# Side-chain replacements in a minibinder against an anti-sigma factor antagonist

The target is an anti-sigma factor antagonist from Solirubrobacterales, or possibly one domain of it.

Target sequence: MSSLARIVVEQHGAFPVVAIEGEVDASNATEISRSIDAALSNHSIALVVDLTETGYLDSAGINLLFALGARLRDRQQRLLLVVDPASPVARIVAISGLAVAERTEETRAAALEQAHAGL

Starting minibinder: MEELIREIRRLAEERIRKMDEEDARIGKRFFKDLMRLIEEVKREADEDDSDELRRILRTFLRLLKNASEANKVVPIFTKISAKLRKLRRRARRR

All structures here are computed, and each reported effect reflects how a model rates the interface rather than any measurement.

## D33S/P75A

Compared with the starting design, the D33S/P75A mutant is predicted to be the weaker binder. In binder helix 2, Ser33 keeps the hydrogen bond that Asp33 makes to target Ser59. In helix 4, Pro75 rests on target Ser96 and Gly97, whereas alanine only grazes these and Ile95. Binder Asn71 gains contact with Ile95. Either replacement could be responsible for the loss.

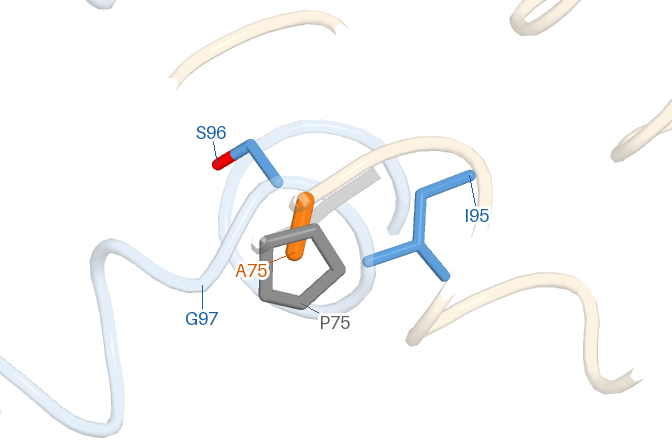
P75A beside target Ile95, Ser96 and Gly97, with the old side chain gray, the new one orange and target residues blue. These views use one predicted model apiece and draw its polar contacts as dashes; the text counts only contacts that most of the models share.

## D33S

The starting design is altered by D33S alone, and its predicted grip on the target loosens. This time Ser33 scarcely reaches target Ser59, and binder Pro75 loses contact with target Ser96. The shorter, uncharged serine may be a less dependable hydrogen-bond partner than aspartate.

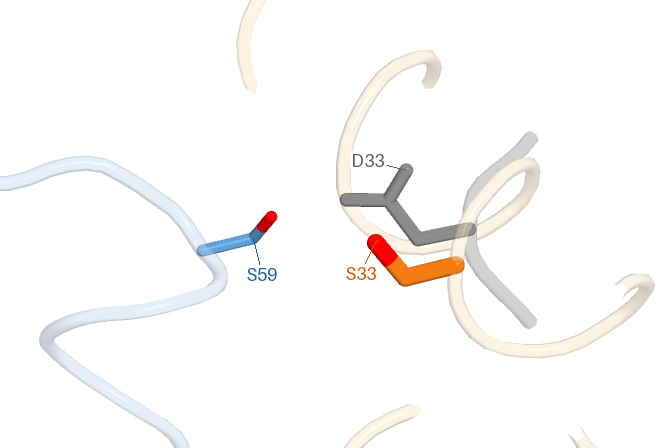
D33S beside target Ser59.

## F30W/R85F

In the model, F30W/R85F seems unfavorable to binding. Phe30, in binder helix 2, lies against target Ser59, Ile62 and Ile92. Tryptophan keeps these contacts, spreads over the target's Tyr56–Asp58 loop, and hydrogen-bonds to Tyr56 and the Leu57 backbone. In helix 4, Phe85 gives up arginine's hydrogen bond to target Asn63 and finds no steady partner. Despite other gains, the bonds from binder Asp33 to Ser59 and binder Thr78 to the Ser96 backbone also disappear, so the larger ring's reach comes with losses elsewhere.

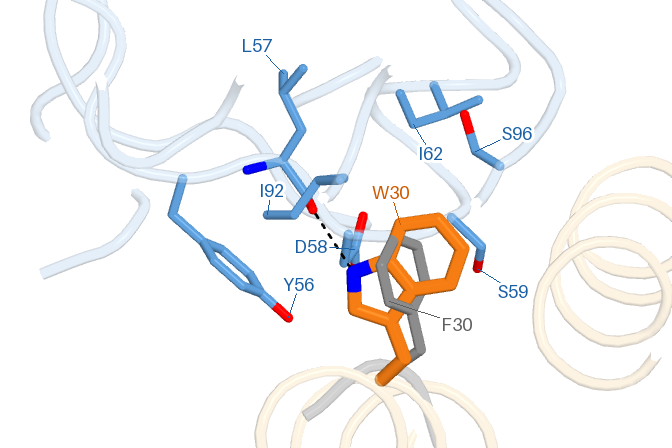
F30W among target Tyr56–Ser59, Ile62, Ile92 and Ser96, with the old binder laid onto the new pose.

## P75V

With P75V, the predicted affinity rises. Valine stays on target Ser96 but leaves Gly97, and the surrounding contacts shift. Binder Thr78 trades its hydrogen bond to the Ser96 backbone for a backbone-mediated bond with target Asn63, Arg85 bonds to target Ser59, and Phe30 reaches target Asp58. The gain may come from this resettling more than from valine's own packing. The mutant becomes the working design.

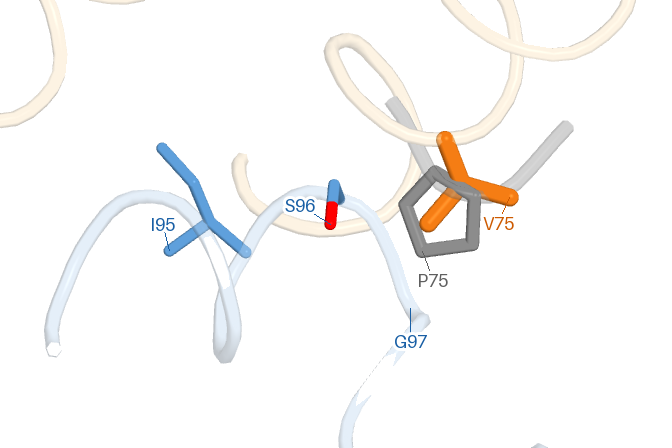
P75V beside target Ile95, Ser96 and Gly97.

## E14K/T78V

Against the working design, the E14K/T78V mutant is probably the stronger binder in the model. Position 14, in binder helix 1, has no steady target contact with either charge. In helix 4, Thr78 lies on target Phe66, and valine extends this packing to Ile62 and Ser96 while keeping the backbone bond with Asn63. Exchanging a hydroxyl for a methyl plausibly suits this largely nonpolar patch, although the replacements are not tested separately. Both are carried forward.

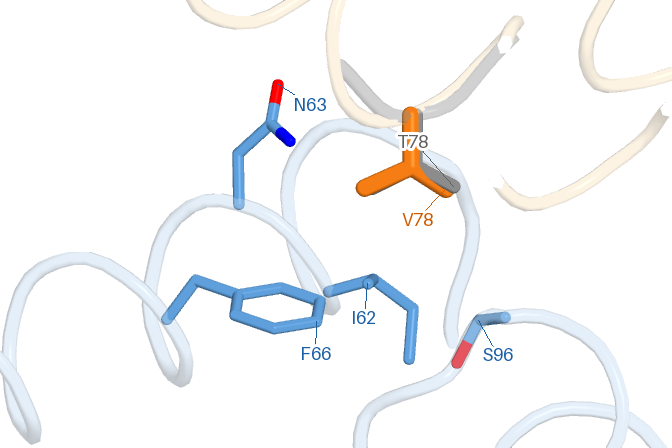
T78V among target Ile62, Asn63, Phe66 and Ser96.

## D23Y/I26P

D23Y/I26P alters binder helix 2 and greatly loosens the predicted grip. In the working design, Asp23 forms a salt bridge with target Arg91 and touches Ile95, while Ile26 covers Arg91, Ile92 and Ile95. The mutant cannot be placed on the target reliably, so its contacts are unknown. Tyrosine removes the complementary charge and proline may distort the helix, either of which could explain the result.

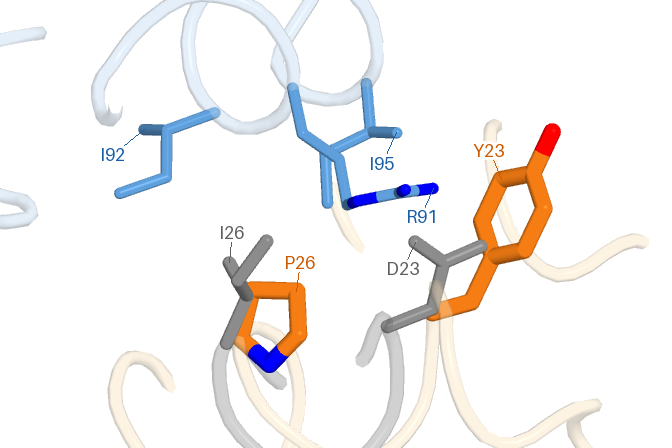
I26P and D23Y with target Arg91, Ile92 and Ile95.

## I26S/D33V

Placed in the working design, I26S/D33V appears highly unfavorable to predicted binding, and the model settles on no trustworthy arrangement. Serine is too small and polar to cover target Ile92 and Ile95 as Ile26 does. Valine removes the like charge that binder Asp33 holds near target Asp58, but any relief is evidently insufficient. Lost hydrophobic packing is a plausible, though unisolated, cause.

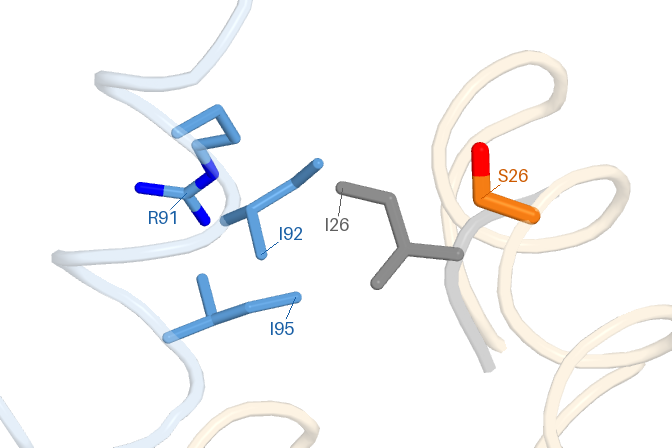
I26S beside target Arg91, Ile92 and Ile95, with the mutant laid onto the earlier design's pose.

## V75E/R85M

With V75E/R85M, the computed affinity stays about where it was. Glu75 touches target Ser96, as valine does, and also Gly97. Met85 lies against target Asn63, giving up arginine's hydrogen bonds to Ser59 and Asn63 and its contact with Ala60. Both helix 4 positions may tolerate varied chemistry, or the effects may cancel. The working design is unchanged.

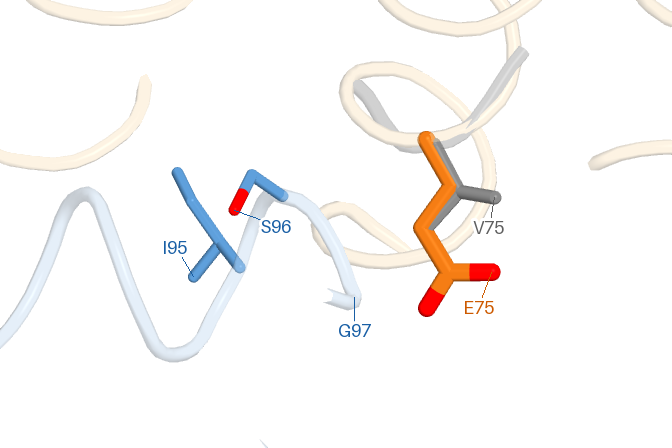
V75E beside target Ile95, Ser96 and Gly97.

## E22Y

The E22Y mutant is predicted to bind far more weakly than the working design. Both glutamate and tyrosine, in binder helix 2, lie against target Arg91, but the backbone bonds from binder Val78 and Ala82 to target Asn63 are lost. An acidic residue may suit the arginine's neighborhood even without a salt bridge, though the contacts hardly account for so large a drop.

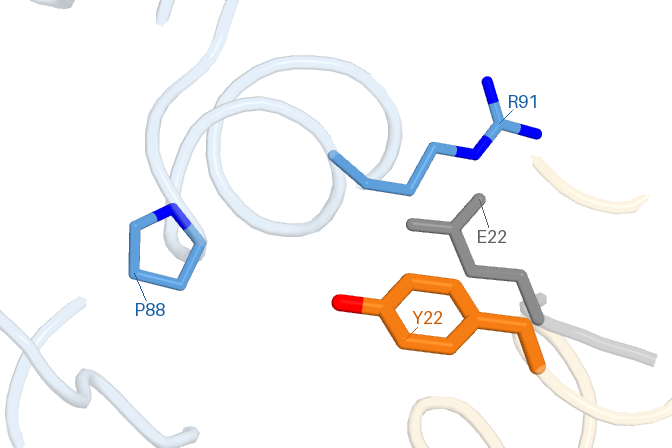
E22Y beside target Pro88 and Arg91.

## N71A/S81H

Binder helix 4 is altered by N71A/S81H, and the modelled grip becomes much looser. Alanine retains little of Asn71's contact with target Ile95. Where Ser81 only brushes target Ser59 and Asn63, histidine presses on the former and hydrogen-bonds to the latter. However, binder Val78 and Ala82 lose their backbone bonds with Asn63, and Arg85 its bond to Ser59. The ring may displace its neighbors, although N71A could also contribute.

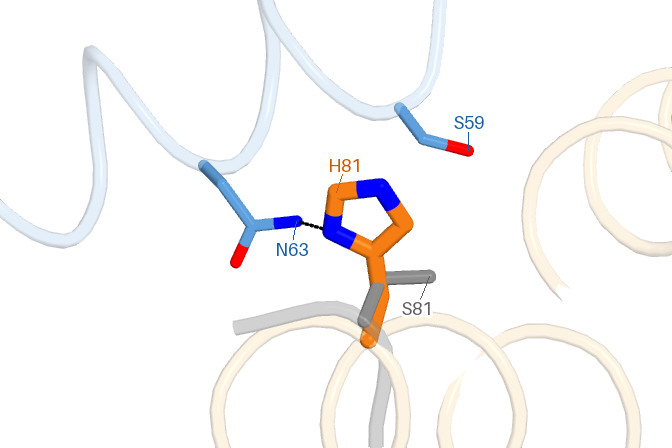
S81H beside target Ser59 and Asn63.

## L64T

L64T seems inconsequential for predicted binding. Neither leucine nor threonine at this site in binder helix 3 has a steady target contact. Binder Asp33 gains hydrogen bonds and packing with target Ser59, but without apparent benefit, and the replacement is not kept.

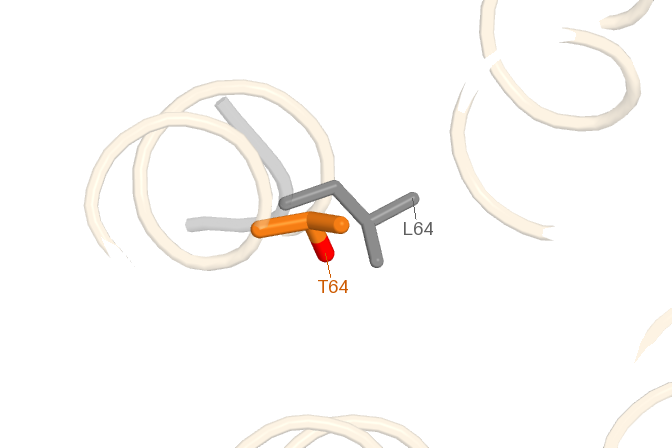
L64T, with no target residue close enough to be drawn.

## E22K/S81P

With E22K/S81P, the expected affinity falls. Lys22 lies against target Arg91 as glutamate does, but now pairs like charges. Pro81 packs against target Ser59, yet removes a backbone hydrogen-bond donor within binder helix 4. Binder Phe30 also loses target Ile62 and Ile92, suggesting a poorer seating that either replacement might cause.

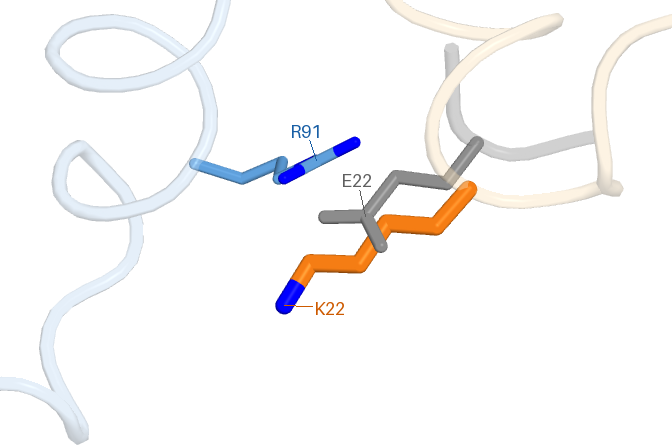
E22K beside target Arg91.

## V75P/S81L

Relative to the working design, the V75P/S81L mutant is predicted to be the stronger binder. The restored proline rests on target Ser96 just as valine does, and Leu81 only skims target Ser59. Binder Asp33 regains its hydrogen bond to Ser59, while Phe30 leaves target Asp58, Asn71 leaves Ile95, and Val78 loses its backbone bond with Asn63. These contacts do not clearly explain the gain, though leucine may stabilize helix 4. Both replacements enter the working design.

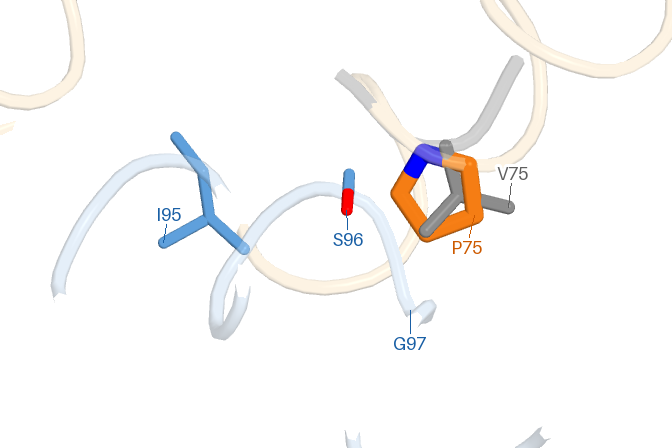
V75P beside target Ile95, Ser96 and Gly97.

## R15Y

R15Y alters binder helix 1 and leaves the predicted grip essentially as it was. Neither arginine nor tyrosine engages the target steadily, which probably explains why exchanging a charge for a ring matters so little. Arg15 is retained.

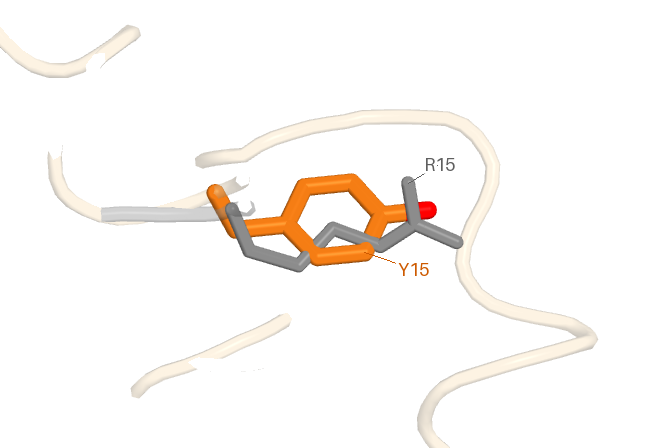
R15Y, with no target residue near enough to appear.

## F30L/R88Y

In the working design, F30L/R88Y appears strongly unfavorable to modelled binding. Leu30 keeps target Ser59 but loses the phenyl ring's contacts with Ile62 and Ile92. Position 88, in binder helix 4, has no steady target partner before or after. Binder Val78 regains its backbone bond with target Asn63, and Arg85 packs on Ser59, but these evidently do not compensate.

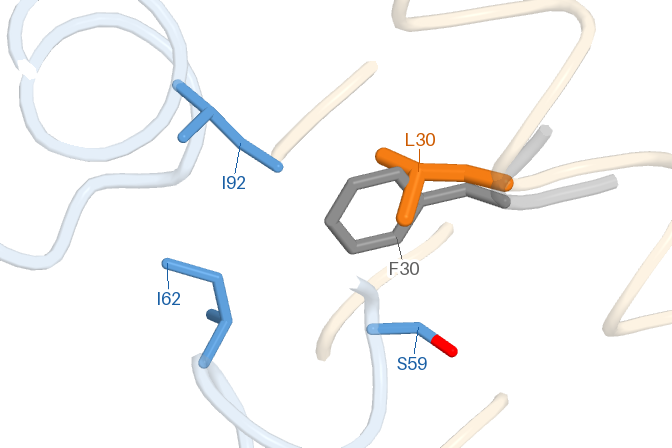
F30L among target Ser59, Ile62 and Ile92.

## F30L

With F30L alone, the predicted affinity falls. Leucine again touches only target Ser59, suggesting that hydrophobicity is not enough without the reach to cover Ile62 and Ile92. The drop is smaller than with F30L/R88Y, so R88Y may add a penalty that the contacts do not reveal.

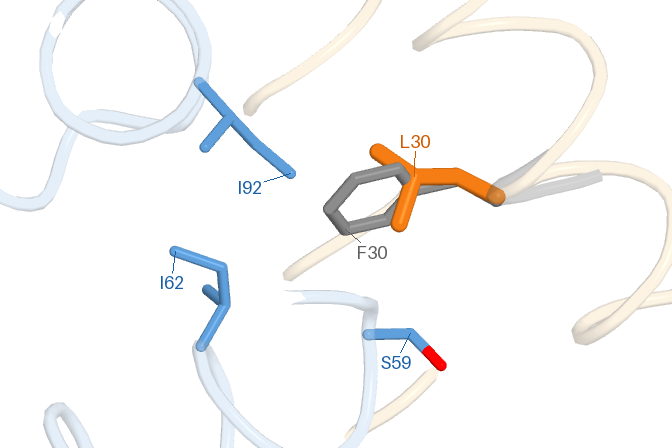
The single replacement F30L with target Ser59, Ile62 and Ile92.

## R85Q

The R85Q mutant is expected to bind more weakly than the working design. Arg85 hydrogen-bonds to target Ser59 and lies against Ala60, whereas the shorter glutamine bonds to Asn63 instead. A hydrogen bond alone is apparently insufficient here, and packing may also matter, since Met85 packs on Asn63 in the tolerated V75E/R85M mutant.

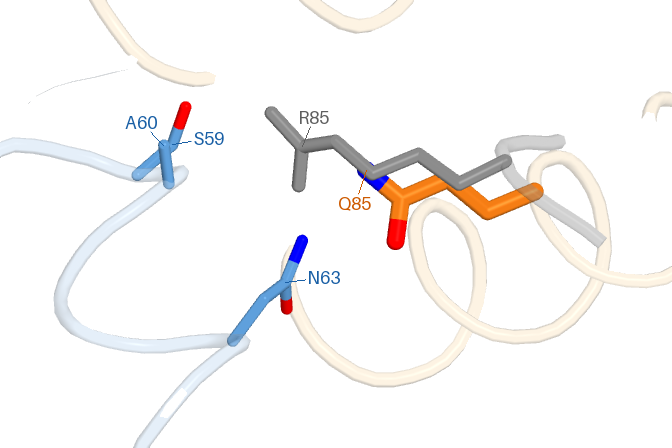
R85Q beside target Ser59, Ala60 and Asn63.

## F30L/S68K

The binder is altered by F30L/S68K, and its computed grip weakens. Leu30 once more misses target Ile62 and Ile92, while position 68, in a binder loop, stays clear of the target. Binder Arg29 gains packing on target Tyr56 and a bond to the Leu57 backbone, but the outcome resembles that of F30L alone.

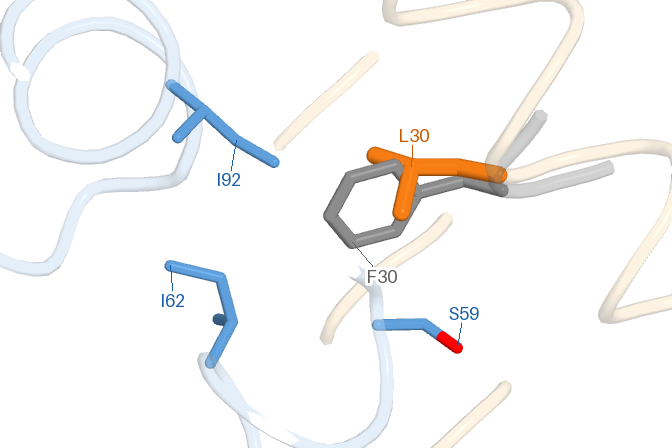
F30L, from the F30L/S68K mutant, with target Ser59, Ile62 and Ile92.

## K42R/N71V

K42R/N71V seems to make little difference to predicted binding. Position 42, in binder helix 2, keeps its charge and has no steady target contact. Val71 packs against target Ile95, which Asn71 no longer steadily touches, but the added contact brings no evident gain. Neither replacement is kept.

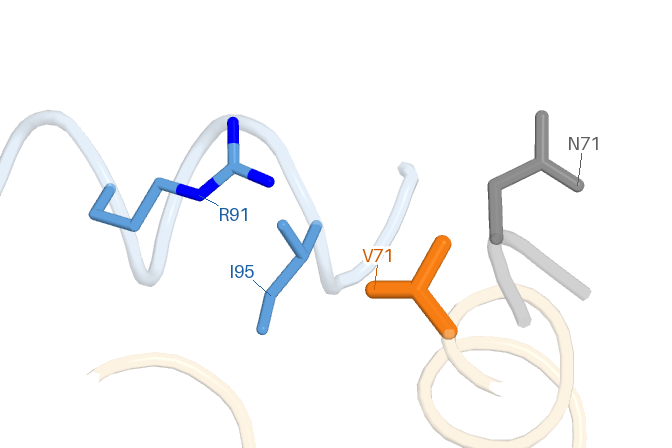
N71V beside target Arg91 and Ile95.

## The final design and the target's preferences

The best design overall is the one obtained with V75P/S81L. Since position 75 has returned to proline, it differs from the start by E14K/T78V/S81L. It is predicted to bind far better than the starting design, and its interface is modelled with confidence.

Final sequence: MEELIREIRRLAEKRIRKMDEEDARIGKRFFKDLMRLIEEVKREADEDDSDELRRILRTFLRLLKNASEANKVVPIFVKILAKLRKLRRRARRR

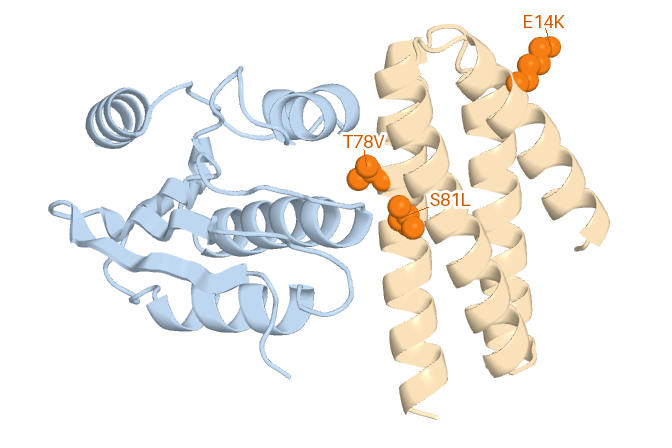
The final complex, with the target pale blue, the binder pale orange and side chains that differ from the start shown as orange spheres.

Binder helices 2 and 4 carry the interface, and the predictions favor nonpolar side chains over the target's hydrophobic surface. Phe30 spans target Ile62 and Ile92, Ile26 covers Ile92 and Ile95, and Val78 meets Ile62, Phe66 and Ser96. Binder Val74 and Pro75 complete the packing around target Ile95 and Ser96. Phenylalanine at position 30 has the clearest support, whereas position 75 accepts proline or valine, and even glutamate alongside R85M.

Around this core, the predictions favor acidic binder residues at 22 and 23 beside target Arg91, and Asp33 and Arg85 as hydrogen-bond partners for target Ser59. Binder Arg29 bonds to target Tyr56 but is never varied. Leucine at 81 belongs to the best design despite having little contact with the target.

The predictions disfavor the single replacements E22Y, F30L, D33S and R85Q. Less certainly, because they come in pairs, they argue against serine or proline at binder position 26, histidine or proline at 81, and tryptophan at 30. Additional contacts do not by themselves improve predicted binding, and the favored designs are those that preserve both the hydrophobic core and its polar rim.